Researcher: The target is an ATP-dependent DNA ligase from Bradyrhizobium: MAKLAPVGPDWVYEIKHDGYRLMVRKHDDRVRVFTRRGADWTARFPRIIQAARKIKATSFLLDGEGIVYDGKGMPNFALLHSREYDNEVSLCAFDLLELAGTEVRKQPLDERKSLLADLLMKVKDGVEFNEHIEGAGPMIFEHACKLGHEGIVAKRKDLPYESGRSRRWLKIKNPHSPAAKRVEDGSF

The starting binder is a nanobody: QVQLVESGGGMVQPGGSLRLSCAASGFIFKLYSMSWVRRAPGKGPEWVSYISGTDGTTDYADSVKGRFTISRDNAKNTLYLQMNSLKPEDTALYYCARALHYGGGFIYDIWGQGTQVTVSS

In silico complex, binder last:
Amino acid sequence: MAKLAPVGPDWVYEIKHDGYRLMVRKHDDRVRVFTRRGADWTARFPRIIQAARKIKATSFLLDGEGIVYDGKGMPNFALLHSREYDNEVSLCAFDLLELAGTEVRKQPLDERKSLLADLLMKVKDGVEFNEHIEGAGPMIFEHACKLGHEGIVAKRKDLPYESGRSRRWLKIKNPHSPAAKRVEDGSF
Amino acid sequence: QVQLVESGGGMVQPGGSLRLSCAASGFIFKLYSMSWVRRAPGKGPEWVSYISGTDGTTDYADSVKGRFTISRDNAKNTLYLQMNSLKPEDTALYYCARALHYGGGFIYDIWGQGTQVTVSS
Repeated sequence: MAKLAPVGPDWVYEIKHDGYRLMVRKHDDRVRVFTRRGADWTARFPRIIQAARKIKATSFLLDGEGIVYDGKGMPNFALLHSREYDNEVSLCAFDLLELAGTEVRKQPLDERKSLLADLLMKVKDGVEFNEHIEGAGPMIFEHACKLGHEGIVAKRKDLPYESGRSRRWLKIKNPHSPAAKRVEDGSF
Repeated sequence: QVQLVESGGGMVQPGGSLRLSCAASGFIFKLYSMSWVRRAPGKGPEWVSYISGTDGTTDYADSVKGRFTISRDNAKNTLYLQMNSLKPEDTALYYCARALHYGGGFIYDIWGQGTQVTVSS
């Protein structure tokens, strides 16, 4: 975890959403949802499954955050954790690992984000693109905190995907977010 | 090593047709969205047309709708622009460019050298 957002032309920044890290795989008409550790949670998130089936590509692998929004339109982990809103959980996708039978992990992040944005461009519900922003990281972080987000993730736009824990993306936490108070639960 | 090379430009009379080609190499062409952009004499760049890498969805500038058709052949790593009913105002240097989605629009990170299209009597 970094205390300050890095700056420079090689960095992009994403809002850090408070939810569960999920991988969504489509192959032909079959969609499955996995946790970071590989558990199959497909049955839990029908909204994600229905949305992913409608995406035109025959196959893909998405990396994202499973979230549920409260009445103010903010991600709310307590609602997600309660299991009472599993039918409303959507995916905020931030990376693309496979597309149309082709491995893309080796491509730079800015290319993978572009492919992901194109893939999701017509999706109206259930899966959304987690936009990346260039600019002054500290200002972006301050703005995210003002809105009540968990924080931001700074990523190098020129590097390939790295499985597991990555030193290529830096989490800058909002110290006043609910996620900052979950010290012992091992949340992202 | 990443390269886009346009061809097919030339001189044509008003009402005529041309087909531009753009040969791509050094990247996985079939995955990426592509655009044609043109630059008329004394003017800045003008977006002409787009084709999605994901589903083949196309879009066109109003000035060329109904007259130009963008297409691609992924097996040949080639982008095309069929230009019909050409007008003098279509005179420009035509570039193909790889389009990356960013901020609700596109940035173009790879460009060809351009091919000249001249429409005159």

Where does it sit?

Modeller: Mainly along the target helix carrying Glu111, Leu115 and Asp118, and on nearby loops. Numbering runs sequentially along each chain, without an antibody scheme. Every structure and binding effect here is computed, not measured.

Researcher: Round one changes the binder's isoleucine 28 to leucine, lysine 30 to aspartate and threonine 57 to phenylalanine. What happens?

Modeller: Predicted affinity decreases relative to the parent, meaning the best design so far, and the pose is uncertain. Binder Ile28 and Lys30 only graze the target, whereas Thr57 hydrogen-bonds to target Lys122, which a phenylalanine side chain cannot do. That may contribute. Losing mutations are always discarded.

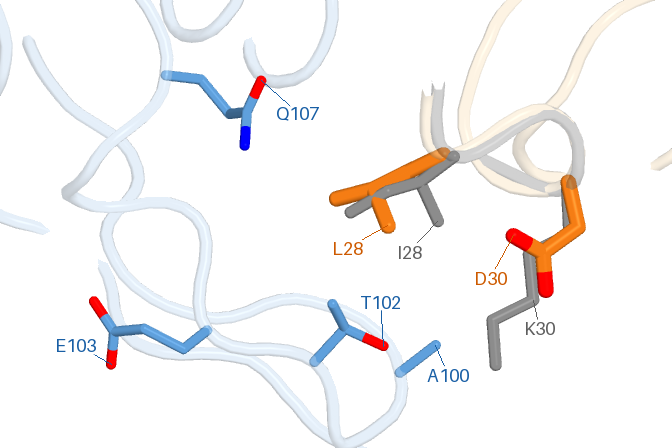
Isoleucine 28 to leucine and lysine 30 to aspartate near target Thr102 and Gln107, with old side chains gray, new ones orange and target residues blue. Throughout, dashed lines are the polar contacts of just the one model drawn; a bond that most other predictions lack is treated as absent in the text.

Researcher: Arginine 98 to serine and histidine 101 to tyrosine?

Modeller: A large predicted loss, with no reliable pose. In the parent's CDR3, Arg98 forms a salt bridge with target Glu111, and His101 rests against target Ala117 and Asp118. Serine removes the charge, and tyrosine may crowd the helix.

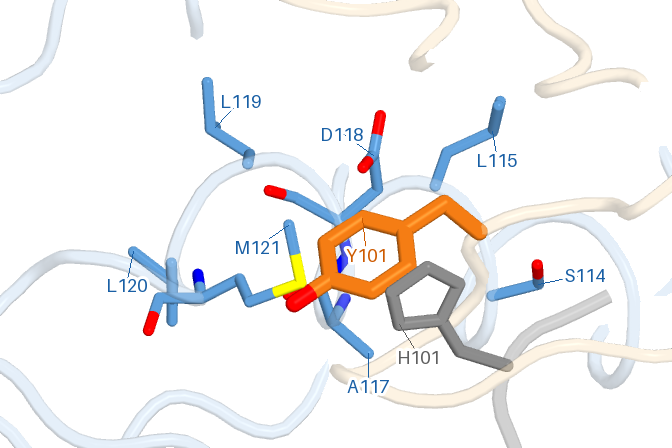
Histidine 101 to tyrosine, overlaid on the parent's pose near target Ser114, Ala117 and Asp118.

Researcher: Tyrosine 50 to arginine, threonine 54 to asparagine and arginine 98 to lysine?

Modeller: The modelled interaction gets much weaker, and its geometry is unclear. Binder Thr54 hydrogen-bonds to target Asp118 and touches Leu119. Asparagine may suit that partly greasy spot poorly, while lysine might not reproduce arginine's bridge to target Glu111.

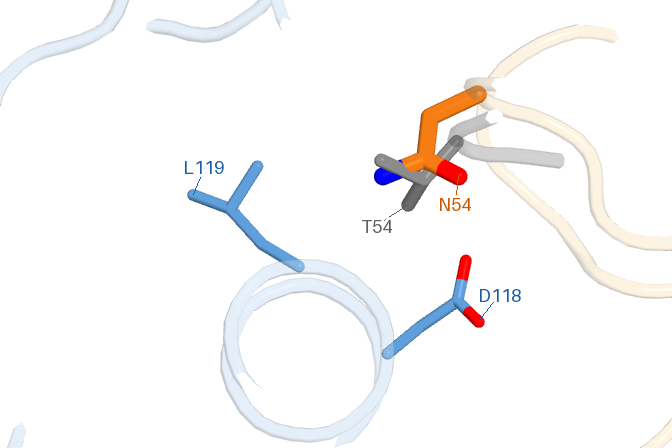
Threonine 54 to asparagine, overlaid on the parent's pose beside target Asp118 and Leu119.

Researcher: Leucine 31 to phenylalanine, tyrosine 32 to phenylalanine and serine 52 to lysine?

Modeller: Together they are predicted to destabilize the complex greatly. The parent's Leu31 and Tyr32, in CDR1, cover target Leu115, and its Ser52, in CDR2, hydrogen-bonds to target Asp118. Without a dependable new pose, the contacts don't identify the cause.

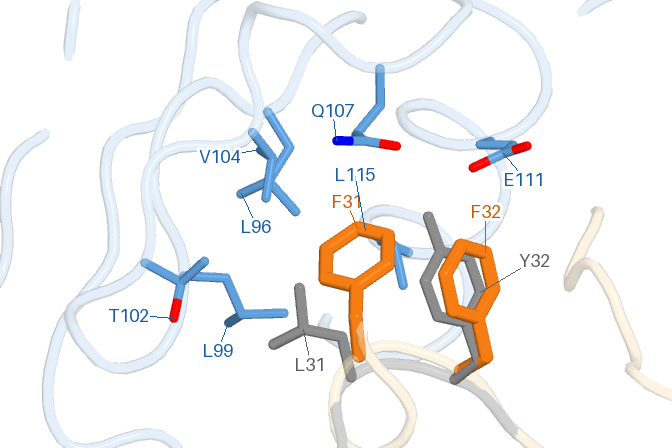
Leucine 31 and tyrosine 32 each changed to phenylalanine, overlaid on the parent's pose near target Leu99, Glu111 and Leu115.

Researcher: Tyrosine 32 to glutamine with serine 52 to histidine?

Modeller: Predicted affinity decreases sharply, and the binder cannot be placed confidently. Glutamine removes a ring lying against target Glu111 and Leu115, and histidine may not preserve serine's bond to target Asp118.

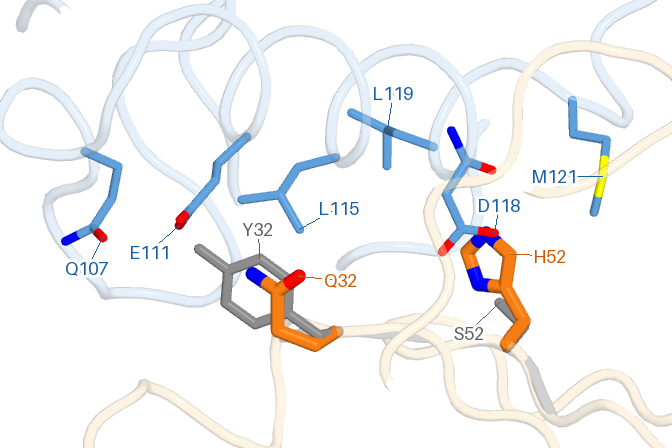
Tyrosine 32 to glutamine and serine 52 to histidine, overlaid on the parent's pose along target Glu111, Leu115 and Asp118.

Researcher: Round six has serine 33 to glycine, serine 52 to glycine and tyrosine 102 to valine.

Modeller: That is expected to hurt badly, and it leaves the pose in doubt. Both serines hydrogen-bond to target Asp118, and the tyrosine lies against target His132 and Glu134. Trimming them probably sacrifices those contacts.

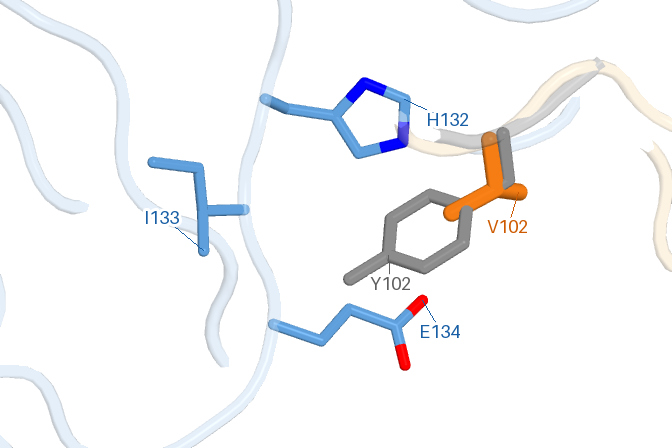
Tyrosine 102 to valine beside target His132 and Glu134.

Researcher: Tyrosine 50 to phenylalanine, threonine 57 to leucine and leucine 100 to aspartate?

Modeller: A large predicted loss, without a trustworthy structure. Binder Leu100 touches target Ser114, so aspartate there might be repelled by the target's nearby Asp110 and Glu111. Position 57 also loses the hydroxyl available to target Lys122.

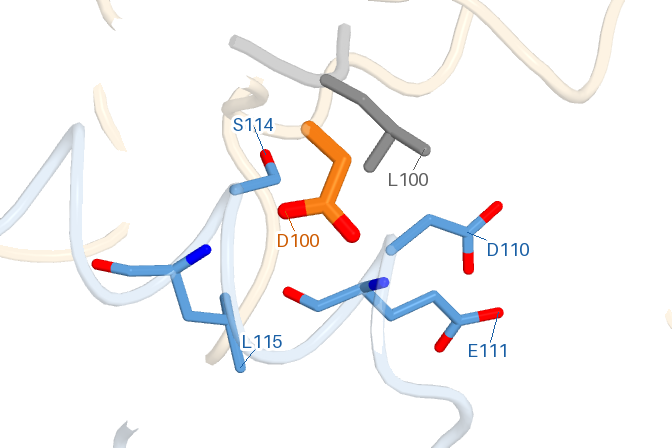
Leucine 100 to aspartate, overlaid on the parent's pose near target Asp110, Glu111 and Ser114.

Researcher: Tyrosine 32 to phenylalanine, serine 52 to arginine and leucine 100 to arginine?

Modeller: Predicted affinity increases, and this becomes the parent. Binder Arg52 forms a salt bridge with target Asp118 and hydrogen-bonds to its backbone. Binder Arg100 bridges to target Glu134, while Phe32 keeps the ring against target Glu111 and Leu115 but loses tyrosine's hydrogen bond.

The pose shifts: binder Ile28, Lys30 and Arg98 gain packing, Thr54 leaves target Leu119, and the salt bridge and hydrogen bond to target Lys122 disappear. Matching the acidic surface plausibly outweighs those losses, though no mutation is isolated.

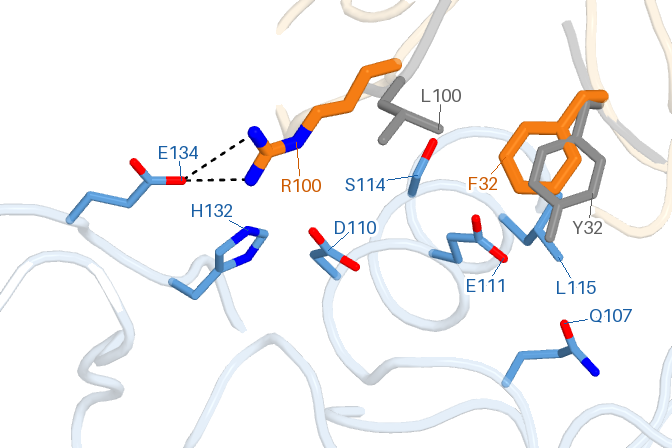
Tyrosine 32 to phenylalanine and leucine 100 to arginine near target Glu111, Leu115 and Glu134.

Researcher: From that parent, phenylalanine 27 to arginine and histidine 101 to alanine?

Modeller: The modelled interaction gets weaker. Binder Phe27 only brushes target Glu111, whereas Arg27 hydrogen-bonds to the backbone of target Glu103. Binder Ala101 keeps its backbone bond to target Ser114 but stops packing there. Elsewhere, packing returns at target Leu119 and thins at Thr102 and Glu111, so a looser overall fit may be responsible.

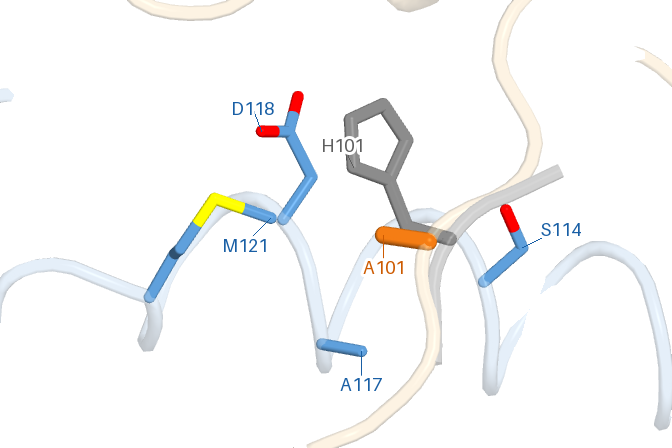
Histidine 101 to alanine beside target Ser114, Ala117 and Asp118.

Researcher: Lysine 30 to isoleucine, serine 33 to aspartate and arginine 52 to glycine?

Modeller: These are expected to hurt greatly, and no clear pose emerges. They remove the side chains bonding to target Thr102 and Asp118, and add a negative charge near the latter, probably causing repulsion.

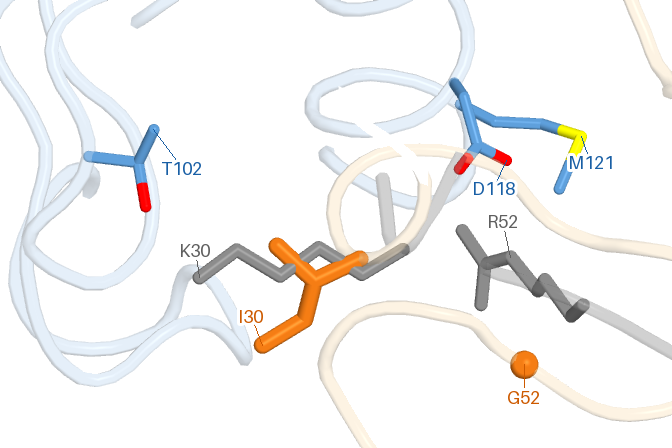
Arginine 52 to glycine and lysine 30 to isoleucine, with target Thr102 and Asp118.

Researcher: Histidine 101 to asparagine and glycine 103 to lysine?

Modeller: Predicted affinity decreases steeply, with the placement unresolved. Asparagine may cover the helix less well than histidine. Binder Gly103 makes a backbone hydrogen bond to target Glu131, which adding a side chain could disturb.

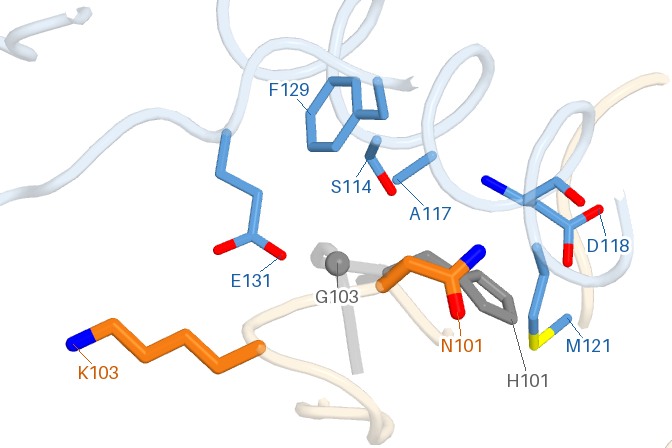
Histidine 101 to asparagine and glycine 103 to lysine near target Ser114, Ala117 and Glu131.

Researcher: Round twelve pairs threonine 54 to lysine with histidine 101 to asparagine.

Modeller: Another large predicted loss and uncertain pose. Binder Thr54 now hardly reaches target Asp118, so it has little contact to lose. Suspicion falls again on removing histidine's ring, though lysine could itself fit poorly.

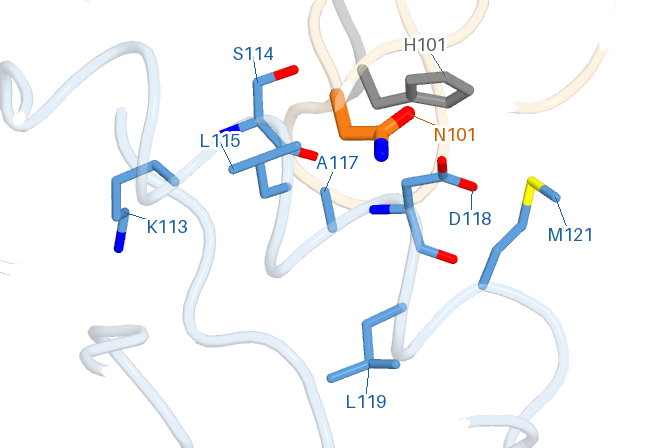
Histidine 101 to asparagine, overlaid on the parent's pose near target Ser114, Ala117 and Asp118.

Researcher: Leucine 31 to valine and arginine 52 to alanine?

Modeller: The pair is predicted to destabilize the complex severely, leaving no convincing arrangement. Shorter valine may fall short of target Leu99 and Leu115, and alanine cannot form the salt bridge to target Asp118.

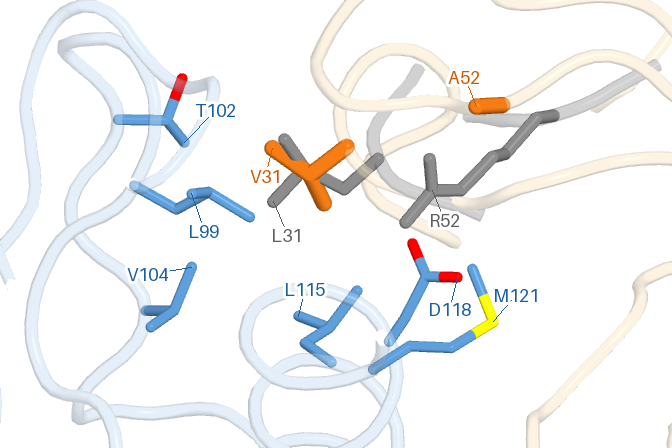
Leucine 31 to valine and arginine 52 to alanine, with target Leu99, Leu115 and Asp118.

Researcher: Phenylalanine 32 to tyrosine, arginine 52 to asparagine and threonine 54 to isoleucine?

Modeller: The modelled interaction gets far weaker, and the new contacts are unknown. The starting binder accommodates Tyr32, so losing the charge facing target Asp118 seems a likelier cause, although isoleucine may contribute.

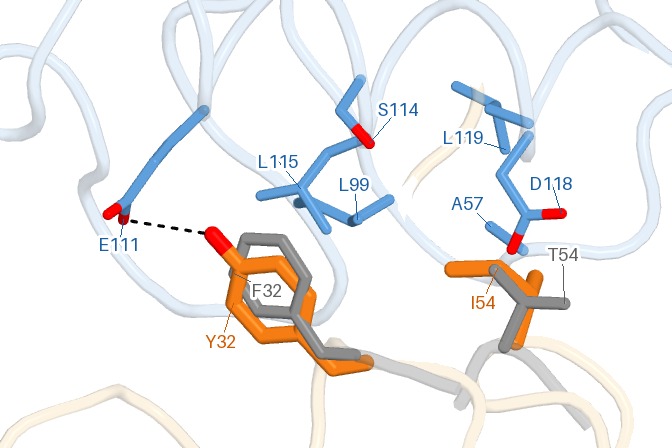
Phenylalanine 32 to tyrosine and threonine 54 to isoleucine near target Glu111, Leu115 and Leu119.

Researcher: Leucine 31 to phenylalanine and threonine 54 to leucine?

Modeller: A large predicted gain, and both are kept. Binder Phe31 retains leucine's contacts with target Leu99, Thr102 and Leu115 and adds Ala100 and Val104. Binder Leu54 settles against target Asp118 and Leu119, where threonine made little contact. Although binder Ile28 and Lys30 stop packing against target Thr102, fuller hydrophobic coverage probably more than compensates.

Phe31 also appears in round four's predicted loss, which suggests that a mutation's value depends on its companions.

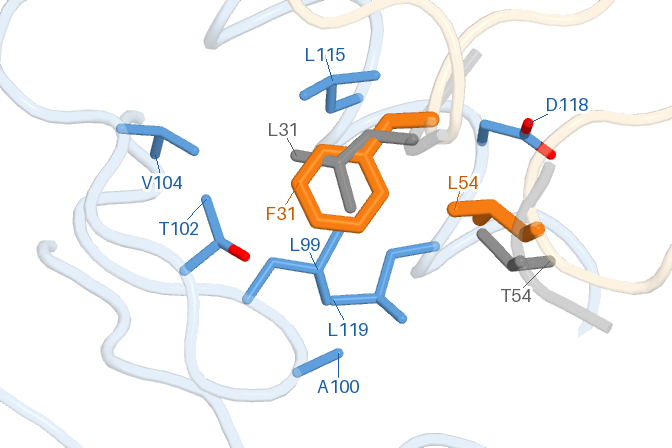
Leucine 31 to phenylalanine and threonine 54 to leucine, with target Leu99, Val104, Leu115 and Leu119.

Researcher: Which design comes out best overall?

Modeller: That one, with a confidently modelled interface and predicted affinity far above the start. It carries Phe32, Arg52 and Arg100 from round eight, plus Phe31 and Leu54: QVQLVESGGGMVQPGGSLRLSCAASGFIFKFFSMSWVRRAPGKGPEWVSYIRGLDGTTDYADSVKGRFTISRDNAKNTLYLQMNSLKPEDTALYYCARARHYGGGFIYDIWGQGTQVTVSS

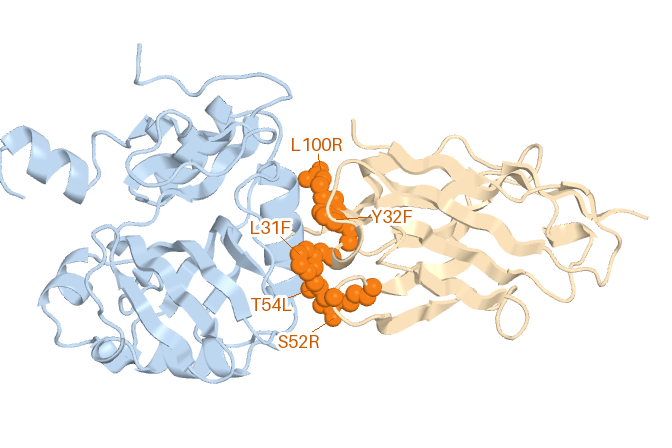
The final complex, with the target pale blue, the binder pale orange and side chains differing from the start as orange spheres.

Researcher: So what does this target want from a binder?

Modeller: The predictions favor hydrophobic packing flanked by positive charge. That means aromatic rings at binder positions 31 and 32 around target Leu115, leucine at 54 against target Leu119, and arginines at 52, 98 and 100 facing target Asp118, Glu111 and Glu134, respectively. They also favor keeping binder His101 against the helix and Gly103 for its backbone bond.

They disfavor acidic residues at binder positions 33 and 100, smaller side chains at 31 and 101, and giving up Arg52 or Arg98, where even the lysine variants fare poorly. Every round combines mutations, so each single-position preference remains an inference.